# Mutating a minibinder against bleomycin resistance protein

The target is bleomycin resistance protein from Actinomycetes.

Target sequence: MSLAQERQLGSPVPVLRVLDGAVGREFYELLGFELLWEHRFEPDMPLYQRLRRDDVTLDLSEHYGDGVPGTVIWVPVRDVRALHAELRPKLWAHQRPGLHEDAPGGPTFTVGDPYGNHLRFCQPPE

Starting binder sequence: GVNVYKPDPRLIEALRARVDEFTDEELKQIGREAFRRASEARIASAPEAEREALRVQFAAELEMYANRVLYLVGR

The predicted pose of the binder on its target:
């Protein structure tokens, strides 16, 4: 039996730093993410949340030391134009991301969250 | 206690009313000044042993807060 046949790792779950977890959650819910669970050790300690949309799971952390400010998450999308059309009216009050047809790796648009984390949505070639 | 990460709603309302008078960088600088004042007050009320760690933490969080202010005013 080859060691290559024994899988140990699942898909990574990015941890994104937020200063106010409720603010962060509200933004990602606008993008269609849903809360899976949340955790706080004590009522006035940092909040940690796990959110998911489709196959994308990400965490929002109020803990100092989690995440890296300015983090970019690259997200493959089945139909990036359809997603862009879905999200654009929801984001209108805050940002109007452009769809870049000529981006390396396929058509792409980028959405920034309230704390400077970025989701880069891209439809890779078949 | 006081949530140093929550921008004053009155400041946000005032900035939204006049947002066209400011560049993005000017808005961020206003946010930075507000955060510095709130964080300095929080540090001053903390035990002496904790103050340096709080200074380091709040310094690292300054740009995230400024981005939040920019987001709240529609930029």
């Amino acid at each position: 039996m080859s060691l290559a046949q024994e899988r140990q790792l699942g898909s990574p779950v990015p941890v994104l730093r937020v200063l106010d977890g409720a603010v962060g959650r509200e933004f990602y819910e606008l993008l269609g993410f849903e809360l899976l669970w949340e955790h706080r050790f004590e009522p006035d300690m940092p909040l940690y949340q796990r959110l998911r949309r489709d196959d994308v799971t990400l965490d929002l952390s109020e803990h100092y030391g989690d995440g890296v400010p300015g983090t970019v998450i690259w997200v493959p999308v089945r139909d990036v134009r359809a997603l862009h059309a879905e999200l654009r009216p929801k984001l209108w009050a805050h940002q109007r991301p452009g769809l870049h047809e000529d981006a390396p790796g396929g058509p792409t648009f980028t959405v920034g969250d309230p704390y400077g984390n970025h989701l880069r949505f891209c439809q890779p070639p078949e | 206690g006081v949530n140093v990460y929550k921008p004053d709603p009155r400041l946000i309302e005032a900035l939204r009313a006049r947002v066209d008078e400011f560049t993005d960088e000017e808005l961020k600088q206003i946010g930075r000044e507000a955060f510095r004042r709130a964080s300095e007050a929080r540090i001053a009320s903390a035990p002496e042993a904790e103050r340096e760690a709080l200074r380091v933490q709040f310094a690292a969080e300054l740009e995230m807060y400024a981005n939040r202010v920019l987001y709240l005013v529609g930029r």

All structures and effects on binding described here are computed predictions, untested by experiment.

## Glutamate 61 to lysine

Does changing the binder's glutamate 61 to lysine leave its affinity intact? No, predicted affinity drops. Glu61, on the binder's third helix, forms a salt bridge with target Arg17 and rests against target Leu19. The mutant cannot be placed reliably on the target, plausibly because lysine brings a positive charge to face the arginine.

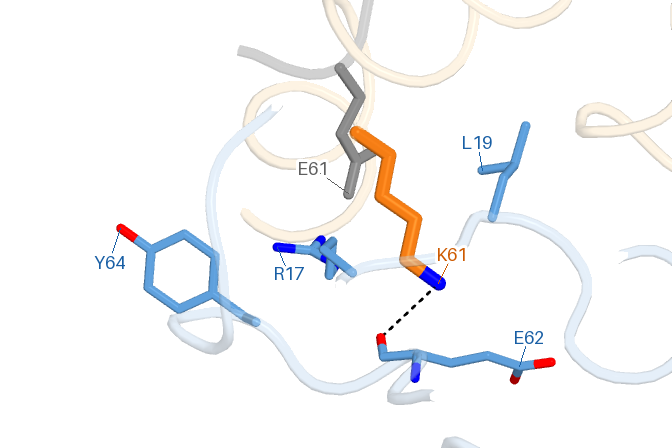
Glutamate 61 to lysine, with the old side chain gray, the new one orange, and target residues including Arg17 and Leu19 blue. The close-ups each come from a single predicted structure, whose polar contacts are dashed; the text counts only contacts that most of the models share.

## Glutamate 61 to tyrosine

Can glutamate 61 to tyrosine be regarded as beneficial for engaging the target? No, it is predicted to be detrimental. No dependable bound arrangement emerges. Tyrosine is bulky but uncharged, so the two mutants together suggest that avoiding repulsion is not enough: target Arg17 favors an acidic partner. Glu61 stays.

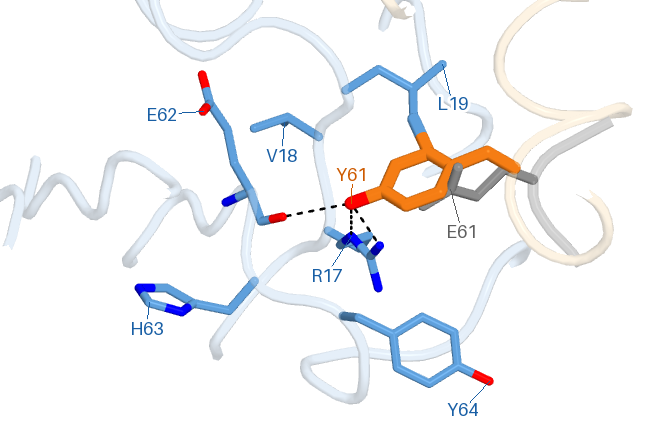
Glutamate 61 to tyrosine, near target Arg17, Leu19 and Tyr64.

## Tyrosine 5, alanine 60 and asparagine 67 to arginine

Would arginine at all three positions hurt how the binder sticks? Yes, it is predicted to hurt. In the parent sequence, loop residue Tyr5 lies against target Leu19. On the third helix, Ala60 grazes target Tyr64, and Asn67 skims the target loop from Pro114 to Gly116. The mutant's placement is uncertain. Added bulk and positive charge may be responsible, but no single mutation can be blamed.

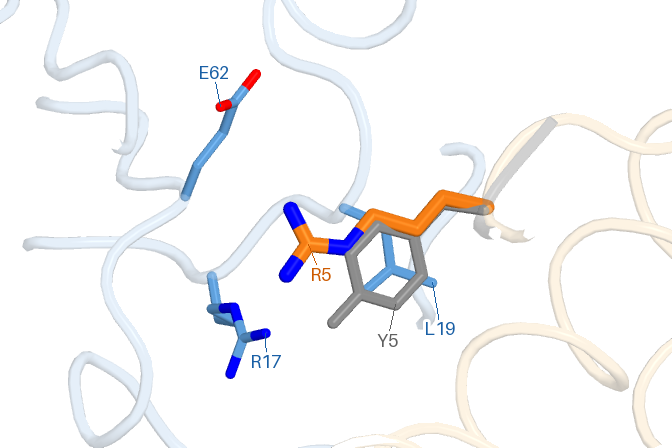
Tyrosine 5 to arginine, near target Arg17, Leu19 and Glu62.

## Glutamine 57 to phenylalanine and methionine 64 to valine

What is the verdict on this pair of third-helix mutations? Detrimental, by prediction. Gln57 ordinarily meets target Tyr64, while Met64 reaches among target Arg17, Val18, Leu19, Pro69 and Tyr115. The mutant has no clear fit. Short, branched valine may lack methionine's reach, although the phenylalanine could also contribute.

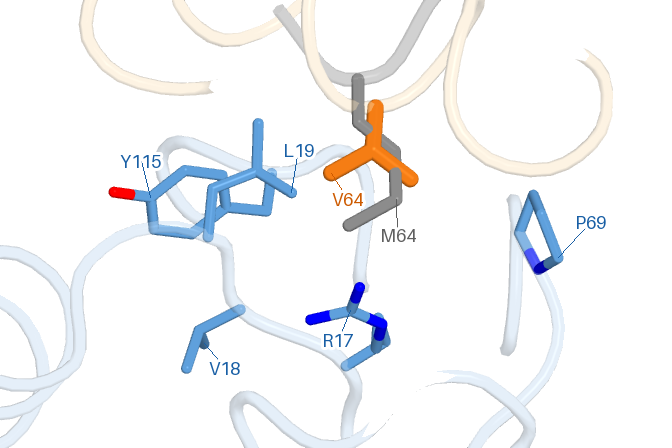
Methionine 64 to valine, near target Leu19, Pro69 and Tyr115.

## Tyrosine 71 to isoleucine

Does tyrosine 71 to isoleucine make the binder bind better? No, it is expected to bind worse. Late in the third helix, Tyr71 nestles against target Phe27, His94 and Pro114, and its backbone hydrogen-bonds to that histidine. The mutant's contacts are unresolved, but isoleucine probably covers this patch less well than a broad aromatic ring.

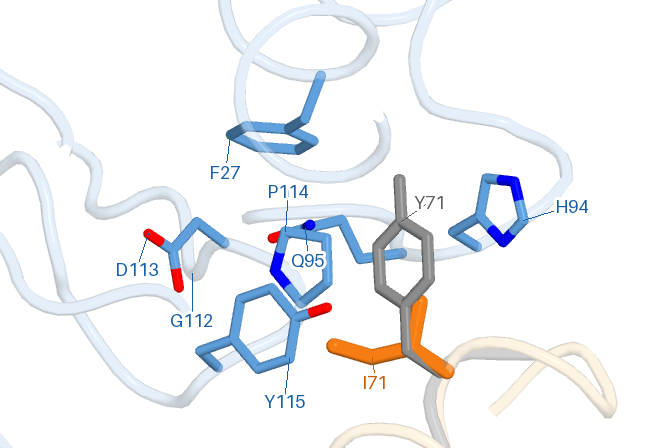
Tyrosine 71 to isoleucine, overlaid on the parent's pose beside target Phe27, His94 and Pro114.

## Asparagine 3 to aspartate, with tyrosines 5 and 71 to arginine

Would these three mutations be a gain or a loss for binding? A predicted loss. Loop residue Asn3 only brushes target Asp20, whereas the tyrosines cover target Leu19 and the patch around target Phe27. No trustworthy placement remains, perhaps because charged arginines suit those largely nonpolar surfaces poorly. The starting design is still the parent sequence.

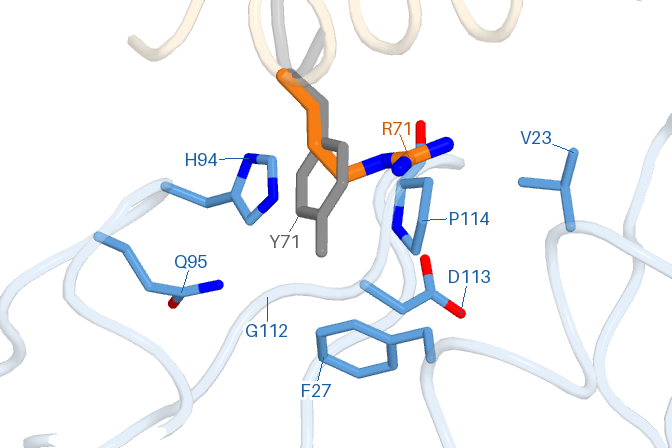
Tyrosine 71 to arginine, overlaid on the parent's pose beside target Phe27, His94 and Pro114.

## Alanine 59 to proline

Does alanine 59 to proline leave affinity unchanged? No, predicted affinity actually increases. Neither residue makes lasting contact with the target, but binder Asn67 now settles against target Tyr115 and Gly116. Proline restricts the backbone and often bends helices, so it may adjust how the third helix meets the target. This mutant becomes the parent sequence.

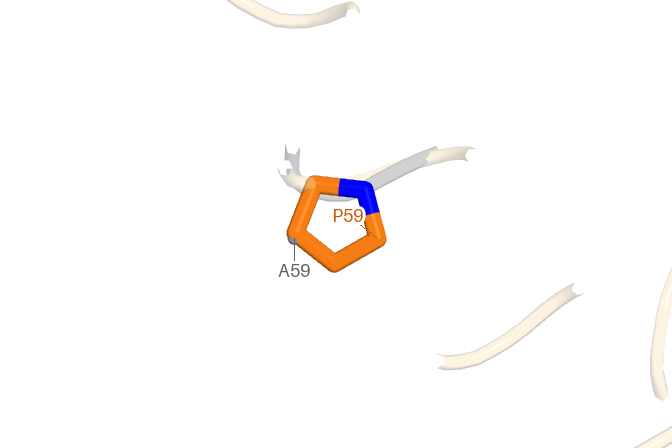
Alanine 59 to proline, with no target residue near enough to draw.

## Asparagine 3 to histidine and tyrosine 71 to methionine

Can this pair be considered beneficial for engaging the target? No, it is predicted to be highly detrimental. Binder Asn3 has only a glancing contact with target Asp20, while binder Tyr71 is well embedded in the interface. The mutant finds no convincing bound position. Losing the tyrosine ring is a plausible cause, though the histidine's effect cannot be separated out.

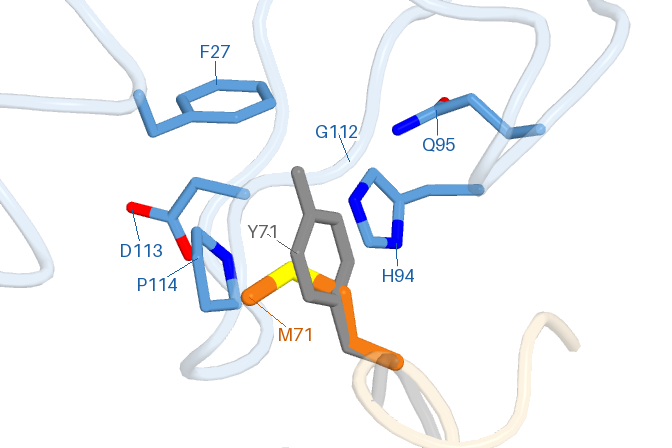
Tyrosine 71 to methionine, overlaid on the parent's pose beside target Phe27, His94 and Pro114.

## Alanine 60 to valine, tyrosine 71 to histidine and glycine 74 to leucine

Would these third-helix mutations hurt binding? Yes, they are predicted to hurt badly. In the parent sequence, Ala60 sits against target Tyr64, Tyr71 covers the patch around target Phe27, and Gly74 grazes target Ala93 and His94. How the mutant sits is unclear. Histidine offers a smaller, more polar ring, and valine or leucine might crowd the interface.

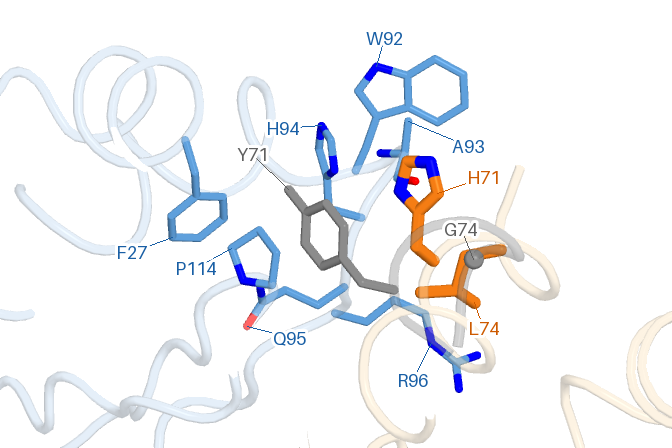
Tyrosine 71 to histidine and glycine 74 to leucine, near target Phe27, Ala93 and His94.

## Methionine 64 to glutamine

What is the verdict on methionine 64 to glutamine? Strongly detrimental to predicted binding. Met64 fits among target Arg17, Leu19, Pro69 and Tyr115, and the mutant yields no reliable complex. Glutamine has similar length but ends in a polar amide, which suggests that this site needs hydrophobic character.

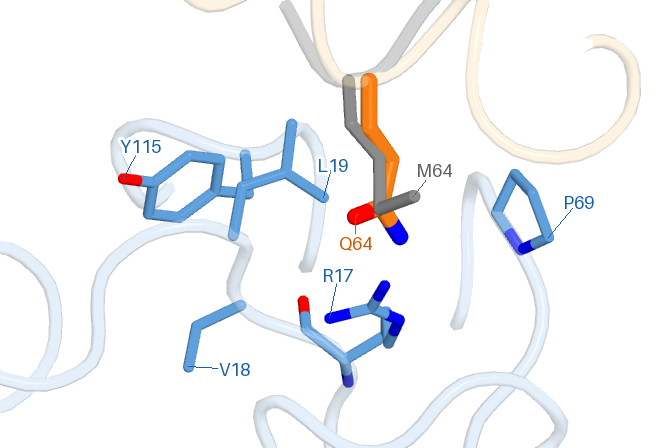
Methionine 64 to glutamine, near target Leu19, Pro69 and Tyr115.

## Glutamine 57 to lysine

Does glutamine 57 to lysine make the binder bind better? Yes, predicted binding goes up. Both residues lean on target Tyr64, whose ring can accommodate a long, flexible side chain. The new contact is elsewhere, a hydrogen bond from binder Asn67 to the backbone of target Tyr115, so the benefit may be indirect. Lys57 joins the parent sequence.

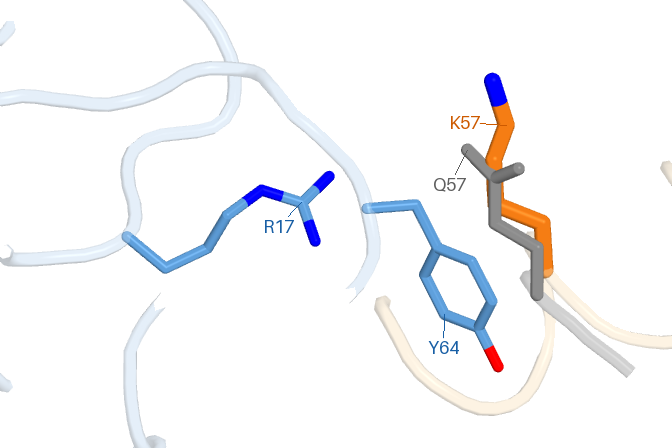
Glutamine 57 to lysine, near target Arg17 and Tyr64.

## Alanine 60 to serine and tyrosine 65 to phenylalanine

Would these two third-helix mutations be a gain or a loss? A gain in computed binding. Before and after, position 60 only brushes target Tyr64, and position 65 only brushes target Leu19. One side chain gains a hydroxyl and the other loses one, but the contacts do not explain the improvement. Both mutations are carried forward.

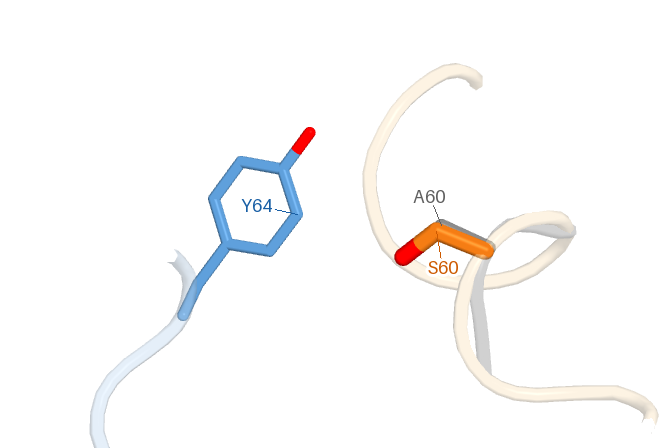
Alanine 60 to serine, near target Tyr64.

## Methionine 64 to lysine

Does methionine 64 to lysine leave affinity intact? No, predicted affinity drops sharply. Met64 lies against target Arg17, Leu19 and Tyr115, whereas the mutant cannot be positioned with confidence. Burying a positive charge on a greasy surface beside an arginine is probably costly, consistent with the glutamine result here.

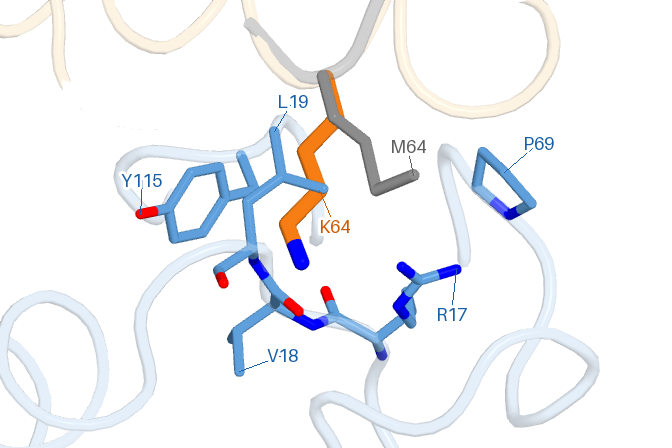
Methionine 64 to lysine, overlaid on the parent's pose beside target Arg17, Leu19 and Tyr115.

## Lysine 57 to glutamine

Can returning lysine 57 to glutamine be regarded as beneficial? No, it is predicted to be inconsequential. Contact with target Tyr64 persists. Lysine's earlier advantage is not evident now that the binder carries Ser60 and Phe65, so it may depend on context. The parent sequence keeps Lys57.

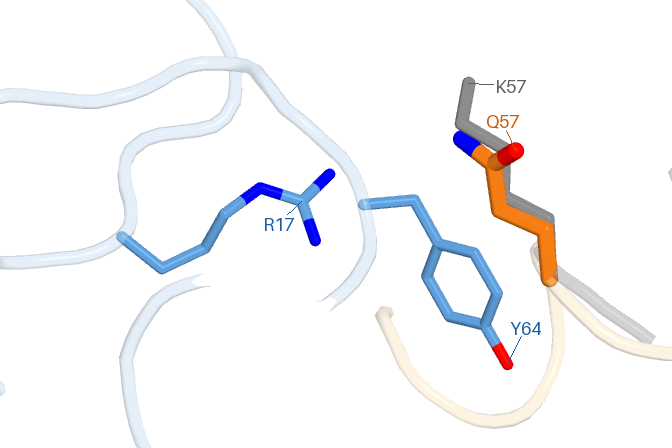
Lysine 57 to glutamine, near target Arg17 and Tyr64.

## Lysine 57 to glutamine, arginine 68 to methionine and glycine 74 to glutamine

Would these three mutations hurt how the binder sticks? No, they are actually expected to help. On the third helix, Met68 keeps arginine's contacts with target Val23 and Tyr115, plus the backbone-to-backbone hydrogen bond with target Pro114. Gln57 still meets target Tyr64, and Gln74 only skims target Ala93 and His94.

Elsewhere, binder Lys6 gains a salt bridge with target Asp20, and binder Phe65 and Tyr71 settle onto target Leu19 and Val23, respectively. Binder Asn67 loses its hydrogen bond and close packing. Methionine may suit the nonpolar surroundings better than arginine, but its contribution is not isolated. All three mutations enter the parent sequence.

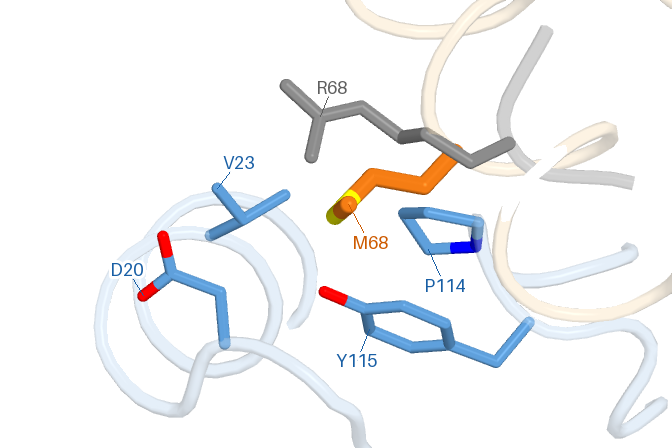
Arginine 68 to methionine, near target Val23, Pro114 and Tyr115.

## Phenylalanine 65 to tyrosine and methionine 68 to leucine

What is the verdict on this pair? Detrimental to modeled binding. Tyr65 still lies on target Leu19, and Leu68 retains methionine's contacts. Binder Asn67 regains packing with target Tyr115, but binder Tyr71 loses a hydrogen bond that it makes to target Glu26 in the parent sequence. Either the added hydroxyl or leucine's branching may shift the helix unfavorably.

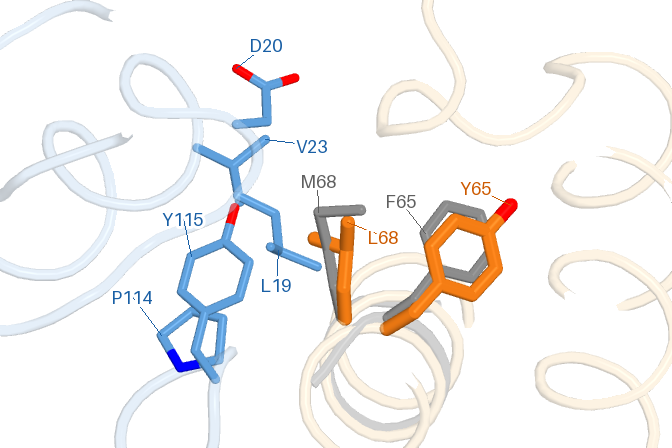
Phenylalanine 65 to tyrosine and methionine 68 to leucine, near target Leu19, Val23 and Tyr115.

## Asparagine 67 to phenylalanine

Does asparagine 67 to phenylalanine improve binding? No, the mutant is predicted to bind far worse. Asn67 lightly touches target Pro114, Tyr115 and Gly116, and with phenylalanine no well-defined complex emerges. There may be too little room beside this loop for a large, rigid ring.

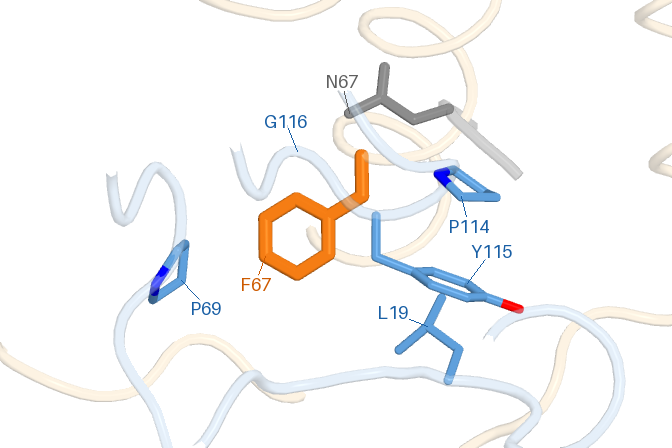
Asparagine 67 to phenylalanine, near target Pro114, Tyr115 and Gly116.

## Tyrosine 71 to isoleucine in the current parent sequence

Would tyrosine 71 to isoleucine now be a gain or a loss? A predicted loss again. Isoleucine keeps contact with target His94 and Pro114 and reaches Trp92, but gives up target Val23, Phe27 and the hydrogen bond to Glu26. Binder Met68 also loses its backbone hydrogen bond to target Pro114. Binder Asn67 bonds to that proline's backbone instead, and binder Arg75 meets target Trp92, yet these gains apparently cannot replace tyrosine's ring and hydroxyl.

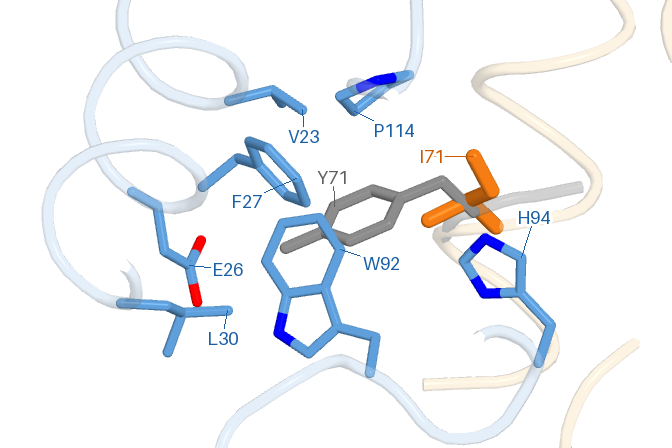
Tyrosine 71 to isoleucine, near target Glu26, Phe27, Trp92 and His94.

## Glutamine 57 to arginine

Does glutamine 57 to arginine leave affinity intact? Yes, predicted affinity is about the same. Arginine keeps the contact with target Tyr64 while bringing its charge close to target Arg17. Its flexibility may limit the cost of that repulsion. The parent sequence retains Gln57.

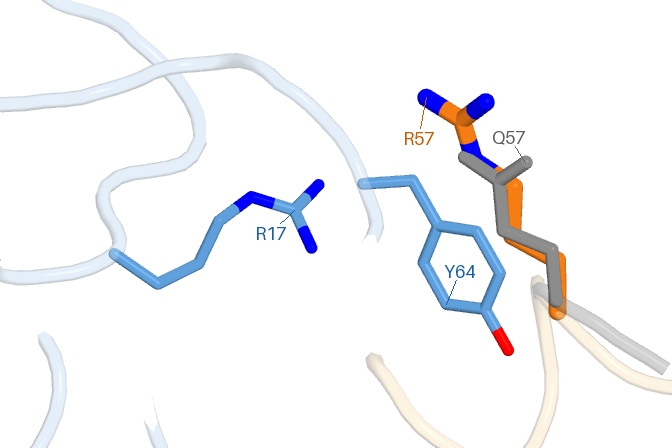
Glutamine 57 to arginine, near target Arg17 and Tyr64.

## What this target wants from a binder

The best design carries alanine 59 to proline, alanine 60 to serine, tyrosine 65 to phenylalanine, arginine 68 to methionine and glycine 74 to glutamine. It is predicted to bind far better than the starting design, with a confidently modeled interface.

Final binder sequence: GVNVYKPDPRLIEALRARVDEFTDEELKQIGREAFRRASEARIASAPEAEREALRVQFPSELEMFANMVLYLVQR

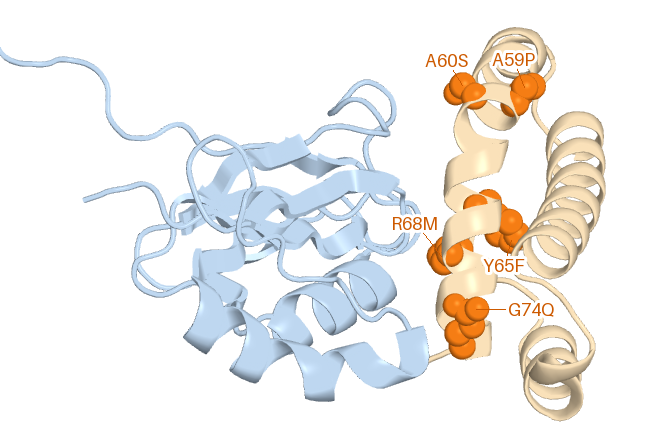
The final complex, with the target pale blue, the binder pale orange, and side chains that differ from the start as orange spheres.

The predictions favor three anchors on the binder's third helix: an acidic residue at 61 facing target Arg17, a flexible hydrophobic methionine at 64 among target Leu19, Pro69 and Tyr115, and a tyrosine at 71 that covers target Val23, Phe27, His94 and Pro114 while hydrogen-bonding to target Glu26.

Around them, the favored design places Tyr5 and Phe65 on target Leu19, and Met68 and Leu72 on target Val23. Binder Lys6 and Arg75 add salt bridges to target Asp20 and Glu26, respectively. Binder position 57 accepts glutamine, lysine or arginine, and Pro59 appears to help without any steady target contact.

The predictions argue against removing the binder's negative charge at 61, putting a polar or charged side chain at 64, placing a bulky ring at 67, or giving up the tyrosine at 71.